Side-chain changes in a minibinder against a Thermotoga DUF1893 protein

The binder covers a surface made mostly of loops, with adjoining strand residues, on a DUF1893 domain-containing protein from Thermotoga. The patch mixes aliphatic side chains, charged groups and exposed backbone. All structures and binding outcomes here are predictions, with no affinity measurements behind them.

Target sequence: MKVVKDTVERAKRLIEERGLSLIVMRDDQVIFESTESGLKPLVEVYTTLKDLSGCVVVDRLVGRAAAFFFVEMRPSFVHAFIISEGAIDLLKKHGVKFSCEEKVPFVLSRDGKSMCPFEKILLDVNDPKEAIERILSKFTLS

Starting binder, 71 residues: NIERGKELFKEFSEEERKRILEVAKKEGLSKEELLEIFAKNYGLIKANLIYYFPNDFEGFLEFLSNLIKQQ

Structure prediction before any mutation:
Amino acid sequence: MKVVKDTVERAKRLIEERGLSLIVMRDDQVIFESTESGLKPLVEVYTTLKDLSGCVVVDRLVGRAAAFFFVEMRPSFVHAFIISEGAIDLLKKHGVKFSCEEKVPFVLSRDGKSMCPFEKILLDVNDPKEAIERILSKFTLS
Amino acid sequence: NIERGKELFKEFSEEERKRILEVAKKEGLSKEELLEIFAKNYGLIKANLIYYFPNDFEGFLEFLSNLIKQQ
């Protein structure tokens, strides 16, 4: 749809200009933006906004963990610069519309020797609420 | 596609590029071989850079060294 595409392109320019990791748009207005890495921006969006109906999200990296947040929050569209195959499967399964620029099989661990810990703990999880509980437990224990 | 590797390499500062080449040399790679690894693993490297290392270049070098050893 042309309106969503124009919103995505504007959001991509803002990401580059402002060094953002995540931006949330509603009615062509920025309602959330962050420069923080990892899942922290999505945790903040989830705990403060929770419902993203009517929103377009542009995110630099969408792994399986991020996808569970989008499945729960239900944005109208997600554009990912980089997306994992596990995230694609989840977004398709739950009917979340998306586009992407680069696909990866999964997100690696910090040292590059294995799968990202968040990808690992969610491999056997299909329920979005259970997945989010696991993710949030890692953040509240820090 | 070696051009993707060159593109990724150029995203680093001149000082950072020198450090990256030092890691490659320590592992026995030419610059061209490093750029081939960057091209082959473009998305995986960018994802880790974004996710773990936006402000931790030393950590990125450790990750890169490990990735090179796995090739």
């Amino acid at each position: 749809m042309k309106v969503v595409k124009d919103t995505v392109e504007r959001a991509k320019r803002l990401i580059e200009e402002r060094g953002l990791s995540l931006i949330v748009m509603r009615d062509d207005q920025v309602i959330f933006e962050s420069t923080e890495s990892g899942l922290k921006p999505l945790v903040e969006v989830y705990t403060t906004l929770k419902d993203l109906s009517g929103c377009v999200v542009v995110d630099r990296l969408v792994g399986r963990a991020a996808a569970f947040f989008f499945v729960e929050m239900r944005p109208s569209f997600v554009h990912a610069f980089i997306i994992s195959e596990g995230a694609i499967d989840l977004l398709k399964k739950h009917g979340v519309k998306f586009s992407c620029e680069e696909k990866v099989p999964f997100v690696l661990s910090r040292d590059g020797k294995s799968m990202c810990p968040f990808e690992k703990i969610l491999l056997d999880v299909n329920d979005p609420k259970e997945a989010i509980e696991r993710i949030l437990s890692k953040f509240t224990l820090s | 596609n070696i051009e993707r590797g060159k593109e990724l390499f150029k995203e680093f500062s001149e000082e950072e590029r020198k450090r990256i080449l030092e890691v490659a040399k320590k592992e026995g790679l030419s610059k061209e071989e490093l750029l081939e690894i960057f091209a082959k693993n473009y998305g995986l490297i960018k994802a880790n850079l974004i996710y773990y290392f936006p402000n931790d270049f030393e950590g990125f070098l450790e990750f890169l060294s490990n990735l090179i050893k796995q090739q």

The binder engages the target mainly through its fourth helix, helped by the following loop and its first and fifth helices. Each trial alters the best design so far, initially the starting binder, and is compared with it. Changes always refer to binder residues.

Trial 1. The model says that L44Y with A47M greatly weakens the interface. In the fourth helix, L44 originally rests against target V104 and L108, and A47 against target L61 and I82. Both replacements are larger, but the variant cannot be placed reliably, so crowding is only a guess. Neither change is kept.

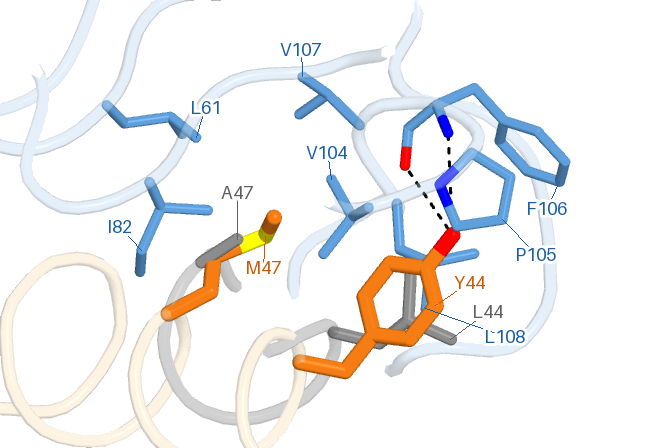
L44Y and A47M near target L61, I82, V104 and L108, with old side chains gray, new ones orange and target residues blue. These views use one predicted model apiece and draw its polar contacts as dashes; some don't hold up in repeat predictions, and the text doesn't count them.

Trial 2. For R4K, I50T and Q70Y, predicted affinity is sharply down. Beforehand, R4 forms a salt bridge with target E102, I50 lies against target R60, and Q70 hydrogen-bonds to the backbone of target G112. Threonine offers less nonpolar surface than isoleucine, but with no trustworthy complex the cause stays open. The set is dropped.

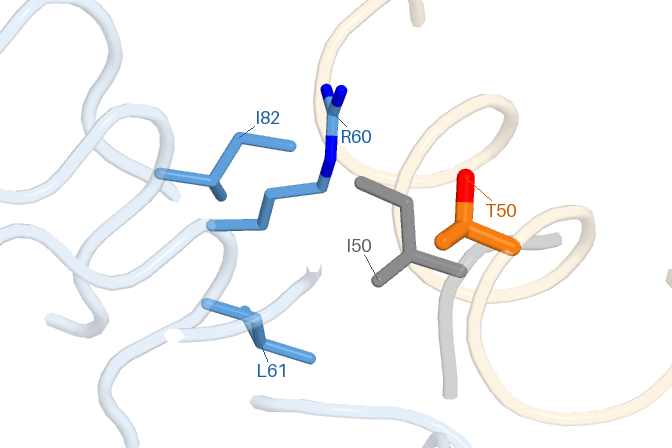
I50T beside target R60, L61 and I82.

Trial 3. Carrying F53G and F63Y, the binder is expected to be much weaker. Loop residue F53 normally leans on target R110, and F63, in the fifth helix, meets target L108 and G112. Glycine removes one ring and tyrosine adds a hydroxyl to the other. The binding mode becomes uncertain, and both are discarded.

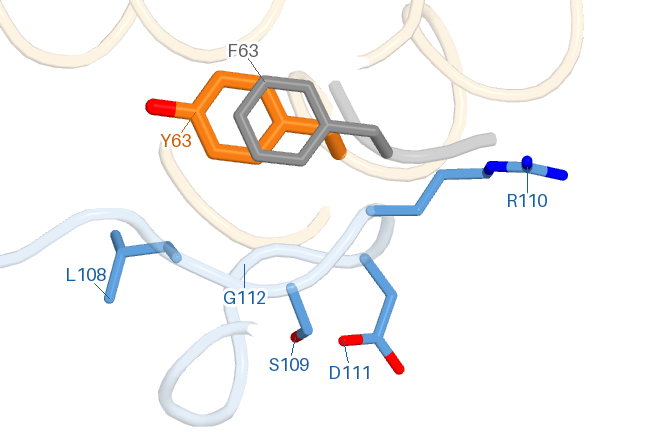
F63Y beside target L108 through G112.

Trial 4. R4K, L44Y and L67F strengthen the modelled interface. K4, in the first helix, preserves the salt bridge to target E102. Y44 retains target V104 and L108 and adds P105, a good partner for an aromatic ring. F67 grazes target L108, whereas L67 had no steady contact. Binder F63 loses L108, and N66 its hydrogen bond to the target D111 backbone. No change can be credited alone, and all three carry forward.

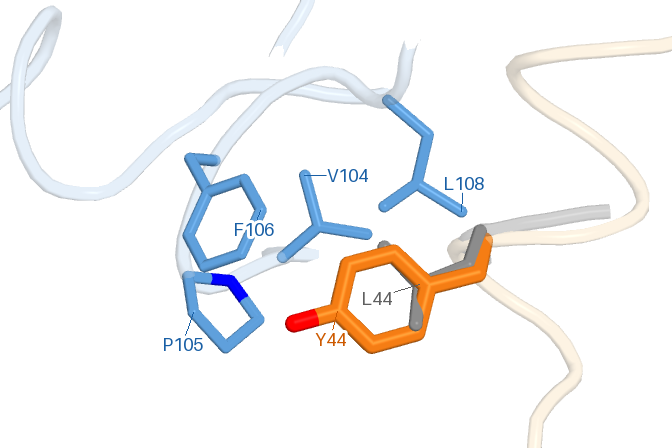
L44Y beside target V104, P105, F106 and L108.

Trial 5. With Y42H, K46R and N48W, computed affinity falls steeply. These fourth-helix positions previously touch target E102, touch target I82 and hydrogen-bond to the target S109 backbone, respectively. Tryptophan may be too bulky for that last role, though no dependable structure confirms this. None is retained.

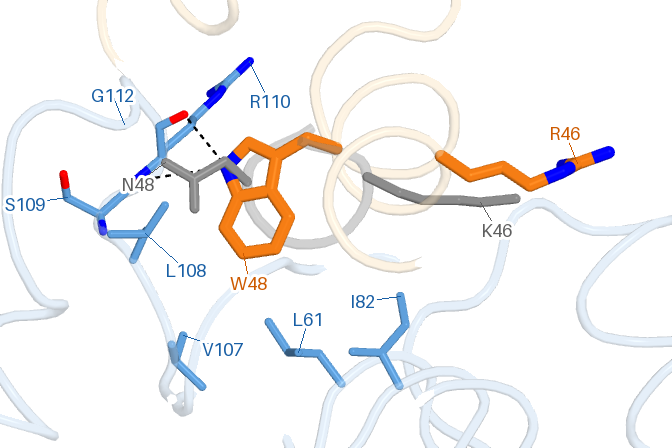
N48W and K46R near target I82, L108, S109 and R110.

Trial 6. A binder bearing K46W, N48Q and F63L is predicted to bind far less well. Glutamine lengthens the amide that reached the target S109 backbone, tryptophan removes a charge beside target I82, and leucine replaces the ring against target D111 and G112. The model settles on no clear arrangement, and the best design so far stands.

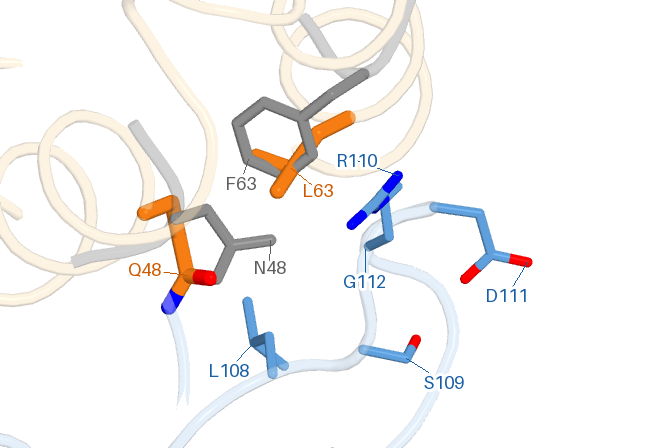
N48Q and F63L beside target L108 through G112.

Trial 7. The model indicates that A47M alone severely weakens the interface. Alanine sits against target L61 and I82, nonpolar neighbours that should suit methionine chemically. Yet the variant has no credible placement, so contacts cannot explain the loss. This version of the binder apparently does not accommodate the longer chain, and the change is set aside.

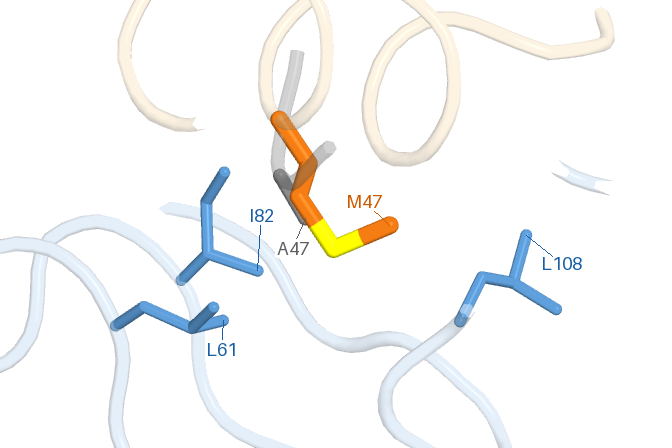
A47M beside target L61, I82 and L108.

Trial 8. For N48H, predicted affinity is up. Histidine keeps the hydrogen bond to the target S109 backbone, adds one to the R110 backbone, and lies against L108 and R110. A compact ring that also hydrogen-bonds plausibly suits this loop. Binder I50 and Y51 gain hydrogen bonds to target R60 and G38, while A47 loses contact with target L61. The change joins the best design so far.

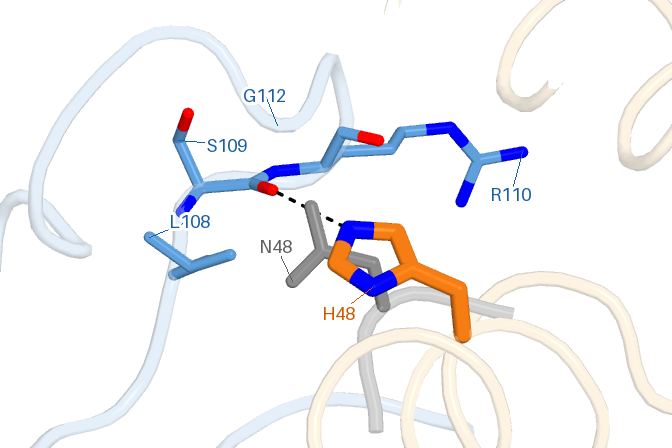
N48H beside target L108, S109, R110 and G112.

Trial 9. Carrying F53D and F63S, the binder probably holds the target much more weakly, according to the model. The rings against target R110 and against D111 and G112 give way to small polar groups. Aspartate could in principle pair with R110, but no reliable complex emerges. Lost packing is a plausible cause, and neither change stays.

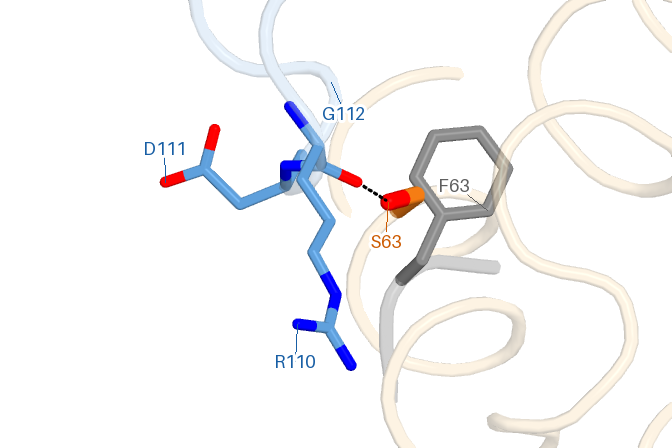
F63S beside target R110, D111 and G112.

Trial 10. Y52E with F67Y greatly weakens the computed interface. Y52 had hydrogen-bonded to the target L108 backbone and lain along S109 and R110, while F67 only brushed target L108 and G112. Losing the ring at 52 seems the larger disturbance, but the variant's position is too uncertain to tell. Both are dropped.

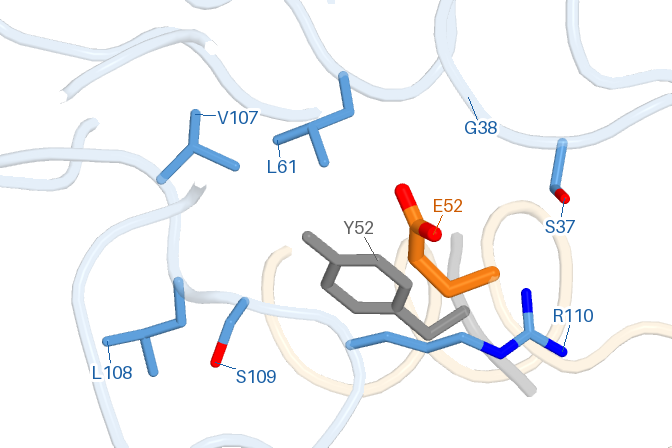
Y52E near target V107, L108, S109 and R110.

Trial 11. With H48D and Y52W, expected affinity drops markedly. D48 keeps contact with target L108 but loses the hydrogen bonds to the S109 and R110 backbone, probably because a carboxylate cannot donate to carbonyls. W52 preserves the tyrosine's contacts and adds target C116 and P117, while binder I50 loses its hydrogen bond to target R60. The extra surface apparently does not compensate, and the pair is rejected.

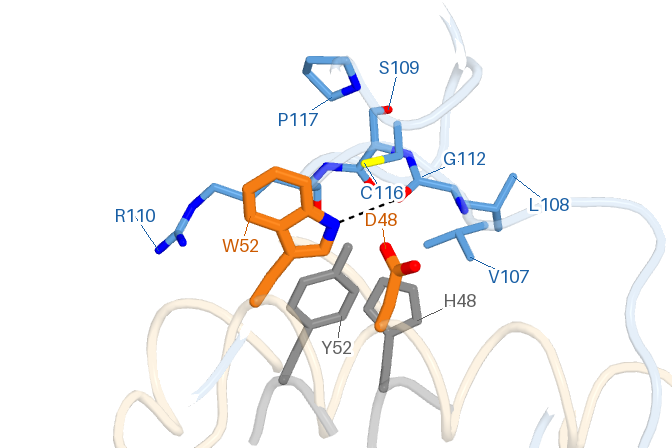
Y52W and H48D near target L108, S109, R110, C116 and P117.

Trial 12. Bearing K46E and F53L, the binder is predicted to be far weaker. The first change reverses the charge of a side chain touching target I82, and the second removes the aromatic face against target R110. Without a convincing complex, their effects cannot be separated. Neither is adopted.

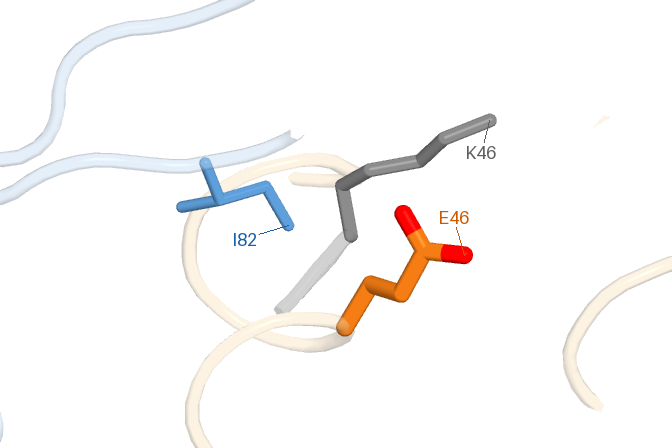
K46E beside target I82.

Trial 13. The model says that I50M with F53E weakens the interface considerably. M50 touches target R60 and I82 but lacks the isoleucine's contact with F81 and its main-chain hydrogen bond to R60. E53 only skims target S37 and R110, forming no salt bridge. Binder H48 also loses its bond to target S109, suggesting a shift in seating. The best design so far is unchanged.

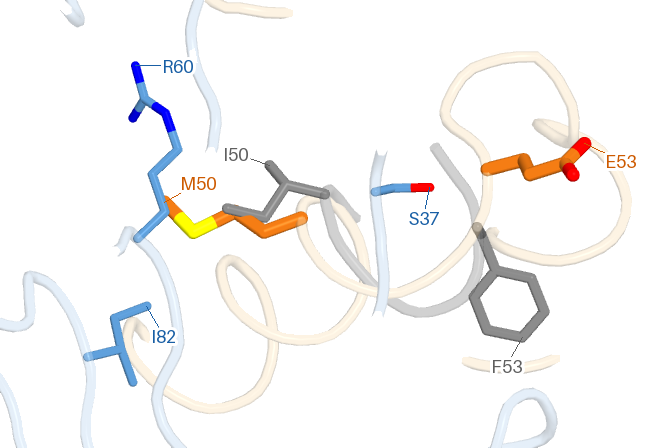
I50M and F53E near target S37, R60 and I82, with the old binder laid onto the new pose.

Trial 14. For Y51L, predicted affinity is down. Leucine still meets target L61, and its main chain hydrogen-bonds to target S37, but the tyrosine's contact and hydrogen bond with G38 disappear. Binder I50 also loses target F81 and its bond to R60. Tyrosine's reach and hydroxyl likely help bridge these loops, and it stays.

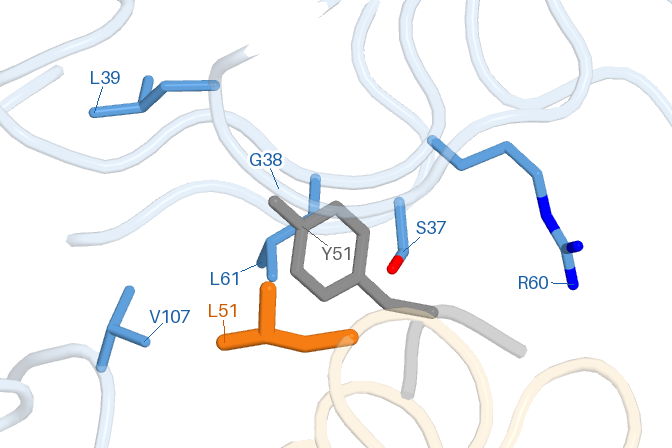
Y51L beside target S37, G38, R60 and L61.

Trial 15. Carrying Y42P and A47M, the binder is expected to be stronger. P42 keeps the contact with target E102. Where alanine touched only target I82, M47 reaches L61, I82, V104, V107 and L108, and binder Y44 gains a hydrogen bond to the target F106 backbone. The design now differs from the trial 7 variant only by P42 and H48, so either or both may allow methionine to fit. Both changes carry forward.

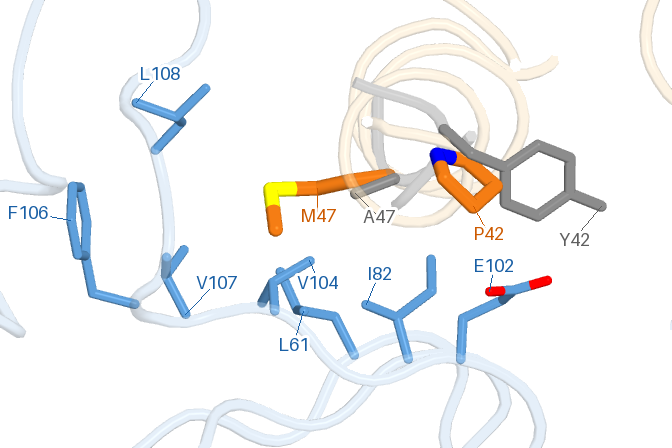
A47M and Y42P near target L61, I82, E102, V104, V107 and L108.

Trial 16. M47I weakens the modelled interface. Isoleucine retains target L61 and I82 but no longer reaches V104, V107 or L108, and binder I50 loses its contacts with target F81 and I82 and its bond to R60. The shorter, branched chain seems to fill this hollow less well, so methionine remains.

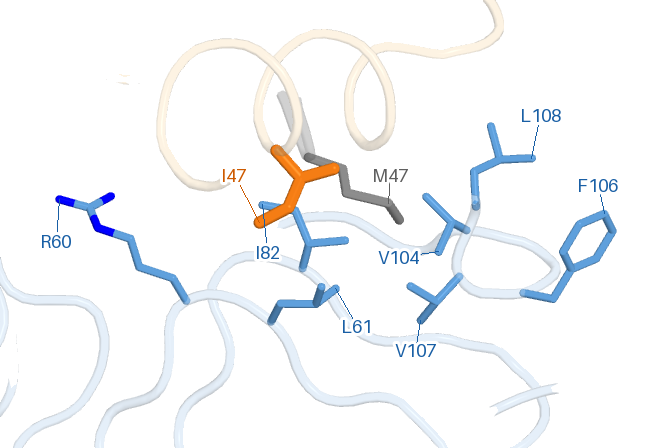
M47I beside target L61, I82, V104, V107 and L108.

The best design overall comes from trial 15 and carries R4K, Y42P, L44Y, A47M, N48H and L67F. It is predicted to bind far better than the starting binder, through a confidently modelled interface.

Final binder: NIEKGKELFKEFSEEERKRILEVAKKEGLSKEELLEIFAKNPGYIKMHLIYYFPNDFEGFLEFLSNFIKQQ

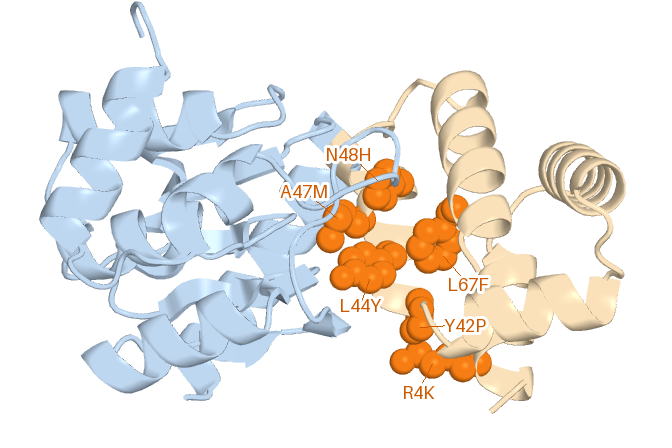
The whole final complex, with the target pale blue, the binder pale orange and side chains that differ from the start as orange spheres.

The predictions favor a fourth helix that combines nonpolar packing with hydrogen bonds to the target's loop backbone. The clearest preferences are histidine at binder position 48, against target L108 to R110, and tyrosine at 51, between target G38 and L61. At 47, a long, flexible methionine suits the hollow around target L61, I82 and V107, but it is favored only in the design that also has P42 and H48. Y44 over target V104 and P105, I50 near target R60 and F81, and Y52 along the target L108 loop complete the core, while binder K4 and K46 supply positive charge to target E102.

The predictions disfavor leucine at 51 and, in place of methionine, isoleucine at 47. They also argue against acidic residues at 46, 48, 52 and 53, and against replacing the phenylalanines at 53 and 63, although those changes appear only in combinations and their separate costs are unknown.